The target is a YopX protein domain-containing protein from Tissierellia.

Target sequence: MGKIYAHTYISEEVDLRCQMVRFLVEESDGYKVAFPEEQFKDDDAFYNGYDLLKTDDAKKVGEDNDGFSKWETWQGELDDDKKVKLICYLSEYPIYNIIFTKNGEDIYQINDFRNLYSFSESALNKLQSAFPDLDYFIFK

Starting minibinder sequence: MEYIFEAEKKTIELALIPNRYDPELYDAHIFIFDNENPGETPRIITEIVSEEKLEELKDKLEEIVKQ

Structure prediction before any mutation:
């Protein structure tokens, strides 16, 4: 069976949210980000992060279909420059769906803007040590 | 609480977390696994449901998993 280990929400409090996004980026060396294949508007929140993350060096790794639109997933690396830009960006703009990776392994995922999933007990323990006052739910 | 729907090509898990703001509601987390690629991260869908709508959701997932 698959491994979604735990869930918490990304904080709505600005300072804590910024700390959480910095943590997620700094724990990672890569990402997988999902964007709609068809566009509705240039300022659609589902496209937050598009210019920063769908770069020439990113590779398409997946597709999903929700009836009217296809979603494409793109994988790339987080070098130091991109980490700085991503931390600054996520402090102001939520991204709909992004998986944070390290050494080819998925470690955390933001889905639907505020759902934060951990993919292992180790990932949860690190997150919980950094942010002990959040509400965590462990999936069985 | 957790519910599992299994078929040849897909497995769907439904996990319910009590809603933070309304105790009559649940945050439903739906995980869709491709049984042909069991190591891949599942597709995740979230929905807020009441207990009344939960039985409707279960029936829908039982149908979807067979597709």
């Amino acid at each position: 069976m698959g491994k979604i280990y735990a869930h918490t929400y990304i904080s709505e409090e600005v300072d804590l949210r910024c700390q959480m996004v910095r943590f997620l980026v700094e724990e990672s060396d890569g990402y997988k980000v999902a964007f709609p294949e068809e566009q509705f508007k240039d300022d659609d929140a589902f496209y937050n992060g598009y210019d920063l993350l769908k770069t020439d060096d990113a590779k398409k790794v997946g597709e999903d279909n929700d009836g009217f639109s296809k979603w494409e997933t793109w994988q790339g690396e987080l070098d130091d420059d991109k980490k700085v830009k991503l931390i600054c960006y996520l402090s102001e703009y939520p991204i709909y769906n992004i998986i944070f990776t390290k050494n080819g392994e998925d470690i955390y995922q933001i889905n639907d803007f505020r759902n934060l999933y951990s993919f292992s007990e180790s990932a949860l323990n690190k997150l919980q040590s950094a942010f002990p006052d959040l509400d965590y739910f462990i999936f069985k | 609480m957790e519910y599992i729907f299994e078929a040849e090509k897909k497995t769907i898990e439904l996990a319910l977390i009590p809603n933070r703001y309304d105790p009559e509601l649940y945050d439903a987390h739906i995980f869709i696994f491709d049984n042909e690629n069991p190591g891949e991260t599942p597709r995740i869908i979230t929905e807020i449901v009441s207990e009344e709508k939960l039985e409707e959701l279960k029936d829908k997932l039982e149908e979807i998993v067979k597709q």

All structures and outcomes here are computed predictions, and real binding may differ.

The first step makes the mutations A15F/I17V in the binder's second strand, where Ala15 touches target Phe139 and Ile17 touches target Phe137 and Phe139. Predicted affinity increases, and this design becomes the template, the best so far on which further mutations are made. Phe15 lies against Phe139, while Val17 keeps only Phe137. The added ring probably covers this aromatic patch better, although neither mutation is tested alone.

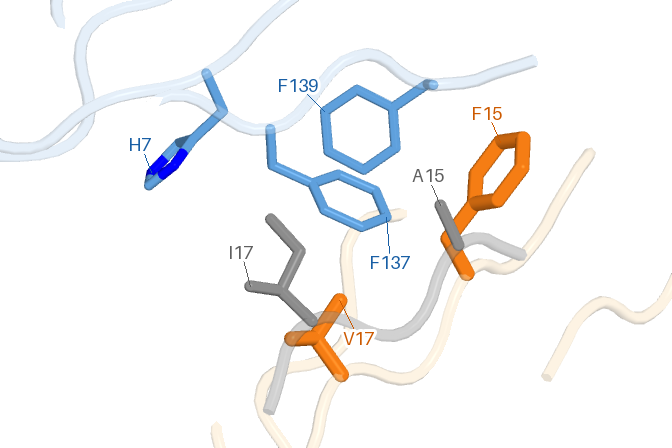
A15F/I17V near target His7, Phe137 and Phe139, with old side chains gray, new ones orange and target residues blue. The close-ups each come from a single predicted structure, whose polar contacts are dashed; the text counts only contacts that most of the models share.

T41H/E47W/K60W alters loop residue Thr41, which hydrogen-bonds to target Asp106, and Glu47 and Lys60, which touch target Phe68. Lys60 also bonds to the backbone of target Gly67. The result is expected to be a much weaker binder. It cannot be placed reliably on the target, perhaps because the bulky rings do not fit.

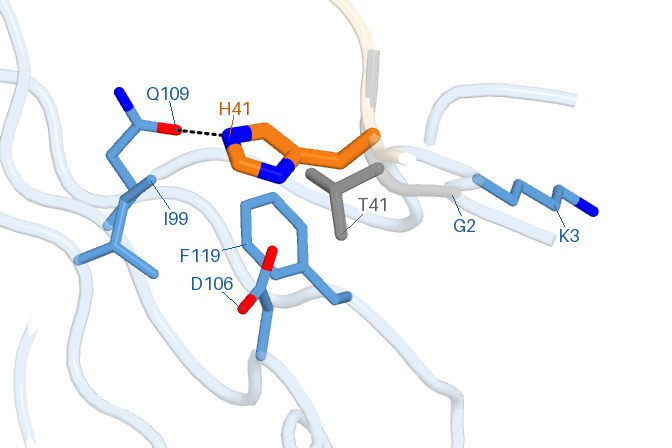
T41H with target Asp106, Gln109 and Phe119.

In G39I/I44S, loop residue Gly39 starts out grazing target Lys3, while fourth-strand Ile44 rests on target Tyr117 and Phe119 and makes a backbone hydrogen bond to target Asn111. Predicted affinity decreases sharply, and no dependable binding mode emerges. Serine may leave the aromatic rings uncovered, or the loop may need glycine's flexibility.

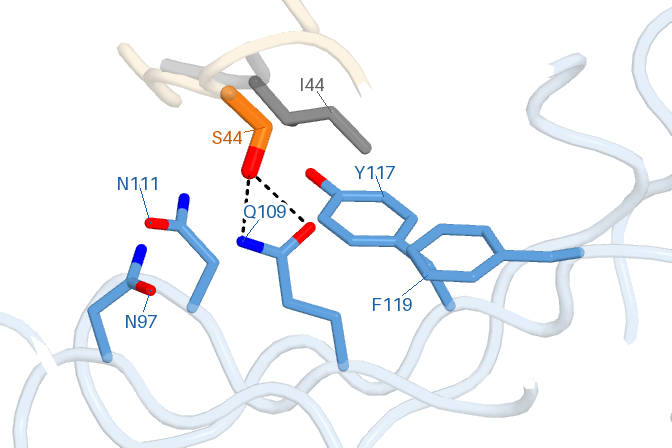
I44S with target Asn111, Tyr117 and Phe119.

F15K/I45D puts charges in place of Phe15, on target Phe139, and Ile45, on target Asp66 and Phe68. A weaker binder is expected. Lys15 still reaches Phe139, but Asp45 only brushes target Asn111, and binder Glu47 and Leu57 lose Phe68. A carboxylate plausibly suits neither the acidic Asp66 nor the nonpolar ring.

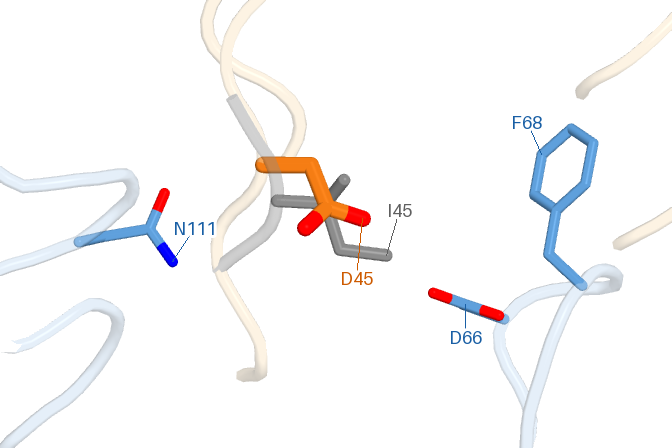
I45D with target Asp66, Phe68 and Asn111.

The next step, T41S/I64V, trims Thr41, beside target Asp106 and Phe119, and the helix residue Ile64, against target Gly67 and Phe68. Predicted affinity is essentially unchanged, and the template stays. Ser41 keeps the hydrogen bond and the ring contact, suggesting that the hydroxyl matters more than the methyl. Val64 loses steady contact at little apparent cost.

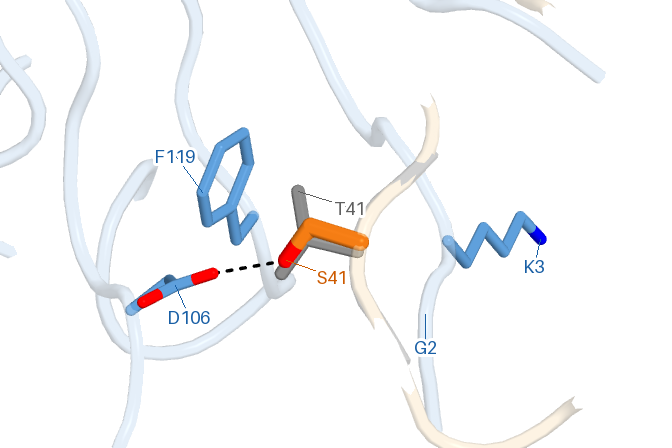
T41S with target Asp106 and Phe119.

F31W/T41H enlarges third-strand Phe31, which contacts target Tyr5 and Phe139, along with Thr41, the partner of target Asp106. Predicted affinity decreases greatly. Trp31 trades Tyr5 for target Ile4, binder Phe33 and Pro42 also lose Tyr5, and His41 makes no bond to Asp106. Either disturbance could be responsible.

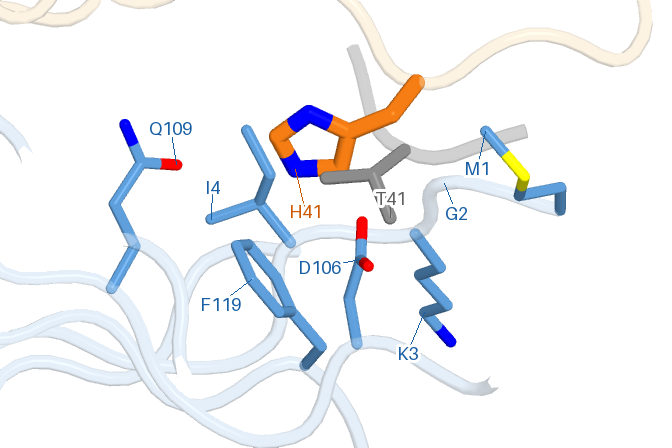
T41H with target Ile4, Asp106 and Phe119.

I44N/E47V/K60L makes Ile44 polar where it meets target Tyr117 and Phe119, and makes Glu47 and Lys60 nonpolar around target Phe68. This is expected to be a far weaker binder. Its placement is too uncertain for contacts to explain why, though asparagine, like serine, seems a poor cover for aromatic rings.

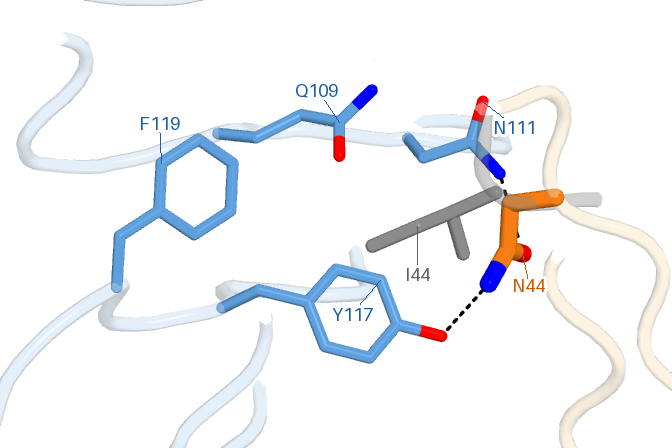
I44N with target Asn111, Tyr117 and Phe119.

Both sites in I30R/E47I face target Phe68, which Ile30 skims and Glu47 leans on. There is a large decrease in predicted affinity. No trustworthy complex is obtained, so the cause is open; burying arginine's charge near the ring is one possibility.

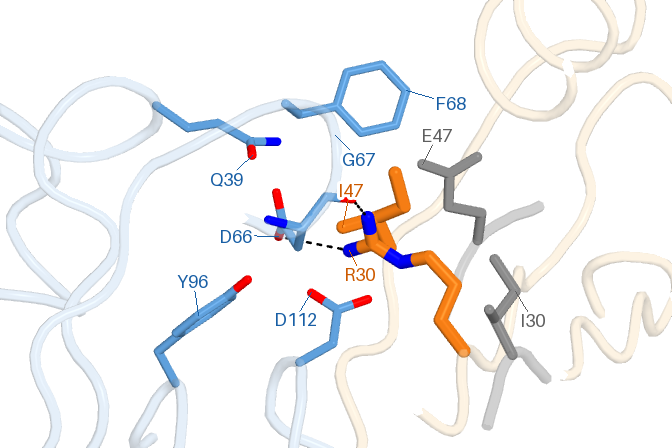
I30R/E47I with target Asp66, Phe68 and Asp112.

F15L/K60Q replaces the ring on target Phe139 and the lysine that engages target Gly67 and Phe68. Predicted affinity decreases. Leu15 still touches Phe139, but Gln60 loses the Gly67 hydrogen bond and hardly reaches Phe68, while binder Phe31 and Pro42 shift from target Tyr5 to Ile4. Both replacements may be too short for their sites.

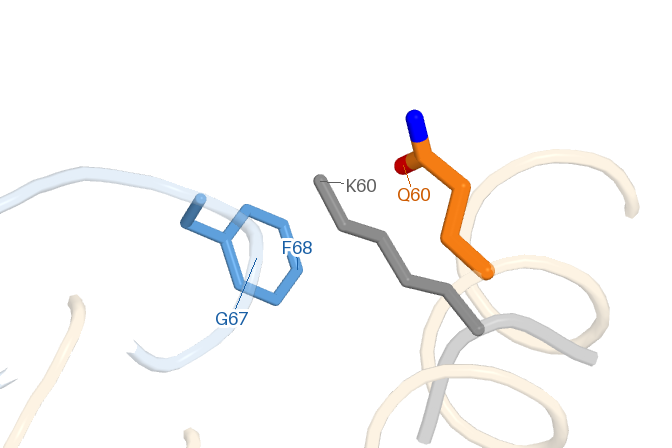
K60Q with target Gly67 and Phe68.

E40K/T41R/T46L changes Glu40, loosely beside target Lys3, and two hydrogen-bonding threonines: Thr41, paired with target Asp106, and Thr46, paired with target Asn111 and Tyr117. A much weaker binder is expected. Arg41 forms a salt bridge with Asp106, but the side chain of Leu46 cannot hydrogen-bond, and target Tyr5 loses contacts. These losses probably outweigh the new charge pair.

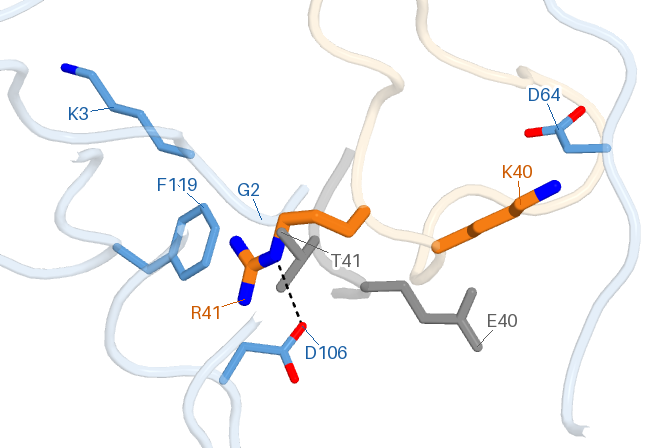
E40K/T41R with target Lys3, Asp64, Asp106 and Phe119.

P42R/I44V exchanges the loop proline lying on target Tyr5 and shortens the isoleucine on target Tyr117 and Phe119. Predicted affinity decreases steeply. Arg42 turns to target Met1 and Phe119, and both Val44 and binder Thr41 lose Phe119. Proline's rigidity may help hold this loop in place.

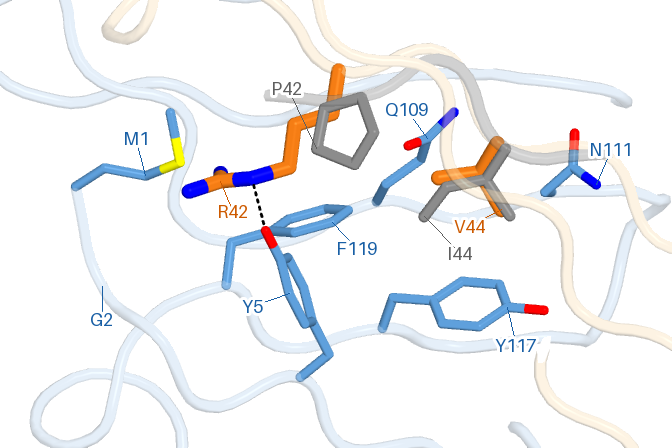
P42R/I44V with target Met1, Tyr5, Tyr117 and Phe119.

V17I/E47Q restores the starting residue where Val17 touches target Phe137, and neutralizes Glu47 on target Phe68. The design is expected to be a stronger binder and becomes the template. Ile17 spans target Phe137 and Phe139, Gln47 keeps Phe68, and binder Arg20 and Tyr21 gain polar contacts with target Glu12. Fuller packing and less charge beside a ring may both help.

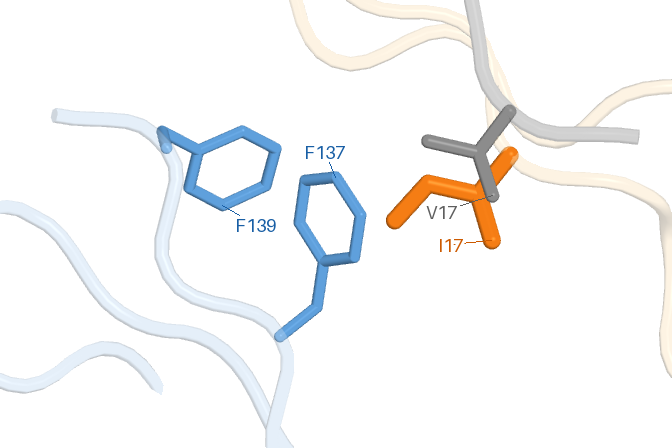
V17I with target Phe137 and Phe139.

F33N/E40Q/I44T involves Phe33 on target Tyr5, Glu40 near target Lys3, and Ile44 on target Tyr117 and Phe119. Predicted affinity decreases substantially. Asn33 has no stable partner, and Thr44 loses Phe119 while hydrogen-bonding to target Gln109 and Asn111. The new polar bonds apparently cannot replace the hydrophobic packing.

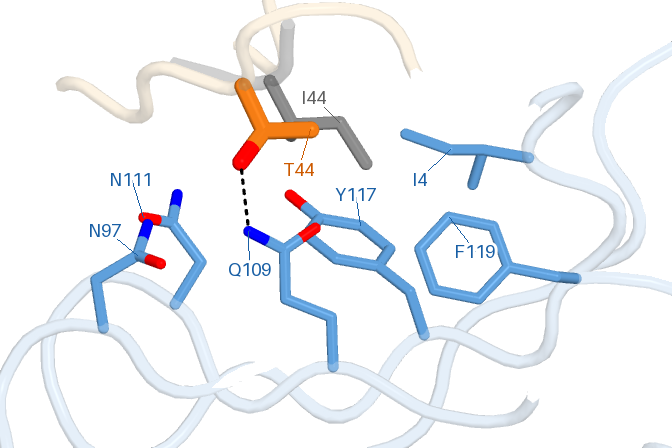
I44T with target Gln109, Asn111, Tyr117 and Phe119.

In D27A/I45V/T46N, the outgoing Asp27 bonds to target Tyr9, Ile45 sits against target Asp66 and Phe68, and Thr46 bonds to target Asn111 and Asp112. Predicted affinity increases, and all three mutations enter the template. Ala27 gives up its bond, Val45 keeps its partners, and Asn46 hydrogen-bonds to target Asn111, Asn115 and Tyr117. The amide, both donor and acceptor, probably suits this polar patch, though new packing by binder Ile30 and Ile32 may contribute.

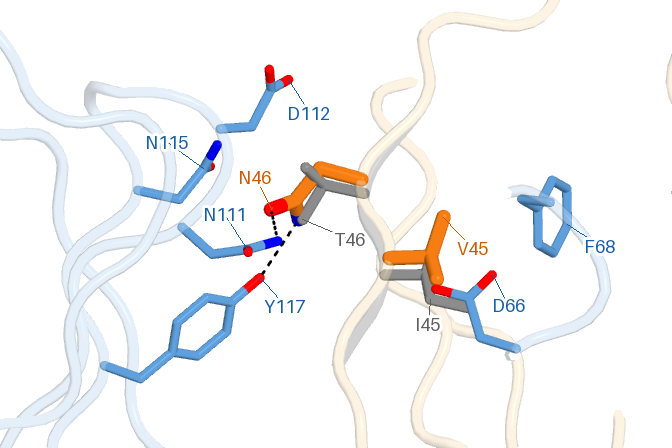
I45V/T46N with target Asp66, Phe68, Asn111, Asn115 and Tyr117.

E13Q/F15A/P42R alters Glu13, salt-bridged to target Lys140, together with Phe15 on target Phe139 and Pro42 on target Tyr5. The expectation is a far weaker binder. The salt bridge disappears, Ala15 offers Phe139 less surface, and Arg42 moves to target Gly2 and Ile4. Each could play a part, and both Arg42 variants now point to a preference for proline.

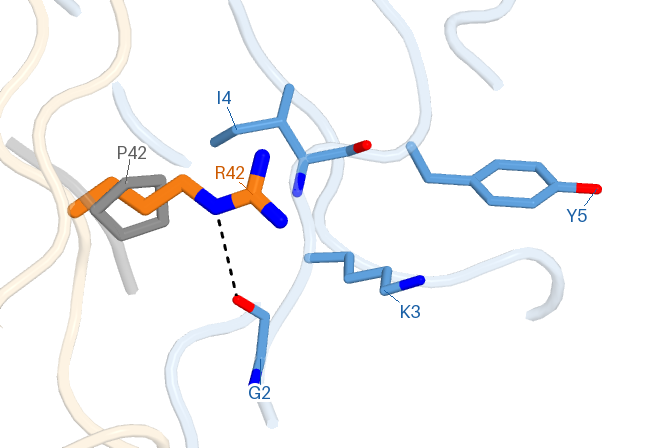
P42R with target Gly2, Ile4 and Tyr5.

F31E/I32D/Q47E introduces acids where Phe31 meets target Tyr5, Tyr117 and Phe139, Ile32 meets target Asp66, and Gln47 meets target Phe68. Predicted affinity decreases heavily, and the bound arrangement is uncertain. Charge buried among aromatic rings and repulsion from Asp66 are both plausible causes.

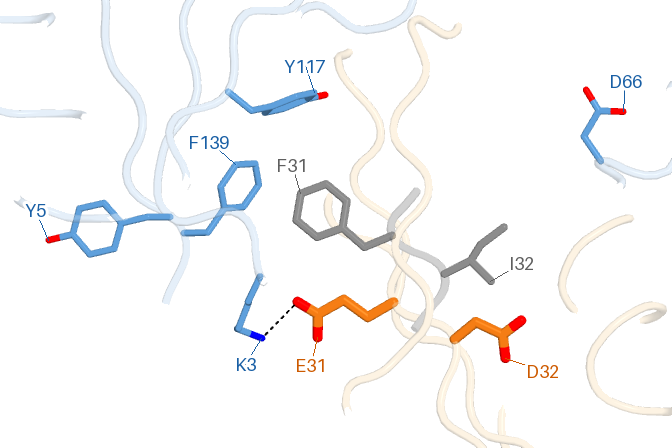
F31E/I32D with target Tyr5, Asp66, Tyr117 and Phe139.

F33Y/K60E adds a hydroxyl to the ring on target Tyr5 and reverses the charge of the lysine on target Phe68. This variant is expected to be a weaker binder. Tyr33 only skirts target Gly2 and Ile4, Glu60 scarcely meets Phe68, and binder Glu13 loses its salt bridge. Packing seems to loosen at several sites.

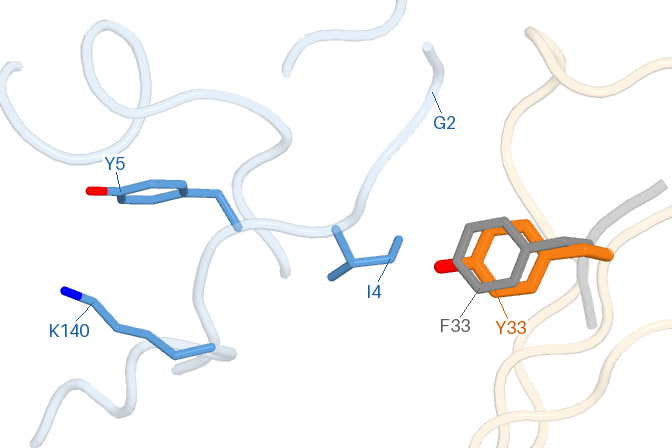
F33Y with target Gly2, Ile4, Tyr5 and Lys140.

H29L/Q47T replaces His29, which lies against target His7 and Phe139 and hydrogen-bonds to target Tyr117, and Gln47, on target Phe68. Predicted affinity decreases sharply. Leu29 preserves the packing without the bond, and Thr47 loses steady contact. This suggests a need for a polar group at position 29, for length at position 47, or both.

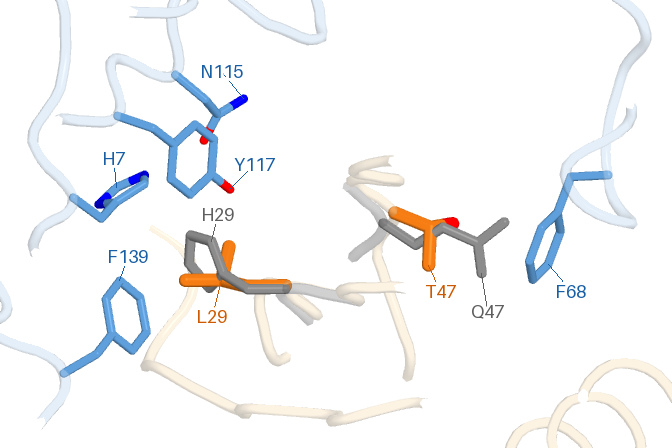
H29L/Q47T with target His7, Phe68, Tyr117 and Phe139.

The best design overall carries A15F/D27A/I45V/T46N/E47Q. Its interface is modelled with confidence, and it is expected to be a much stronger binder than the starting design.

Final sequence: MEYIFEAEKKTIELFLIPNRYDPELYAAHIFIFDNENPGETPRIVNQIVSEEKLEELKDKLEEIVKQ

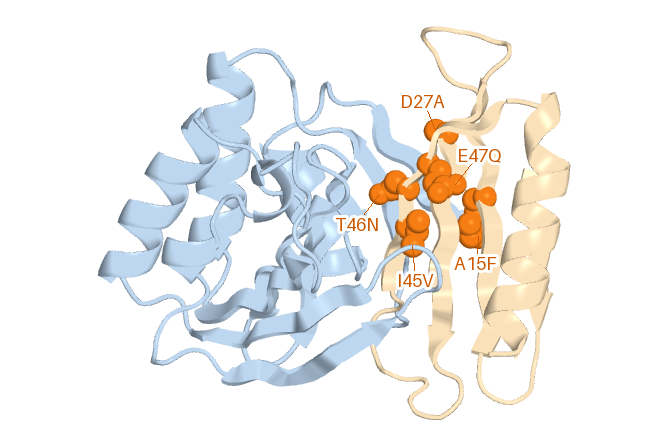
The final complex, with the target pale blue, the binder pale orange and side chains that differ from the start as orange spheres.

The predictions favor a binder that covers the target's aromatic residues with closely fitting nonpolar side chains. Binder Phe15 and Ile17 cover the target's Phe137 and Phe139 patch; binder Phe31, Phe33 and Pro42 gather around target Tyr5; and binder Ile44 rests on target Tyr117 and Phe119. Around target Phe68, the favored binder residues are an aliphatic one at position 45, glutamine at 47 and lysine at 60.

Polar side chains are favored where they have specific partners: a small hydroxyl at position 41 for target Asp106, histidine at 29 for target Tyr117, asparagine at 46 for target Asn111, Asn115 and Tyr117, and glutamate at 13 for target Lys140. Because the mutations come in groups, these individual roles remain inferences. The predictions argue against acids at binder positions 31, 32 and 45, smaller or polar residues at 44, added bulk at 31 or 41, and arginine at 42, even where a replacement gains a hydrogen bond or salt bridge.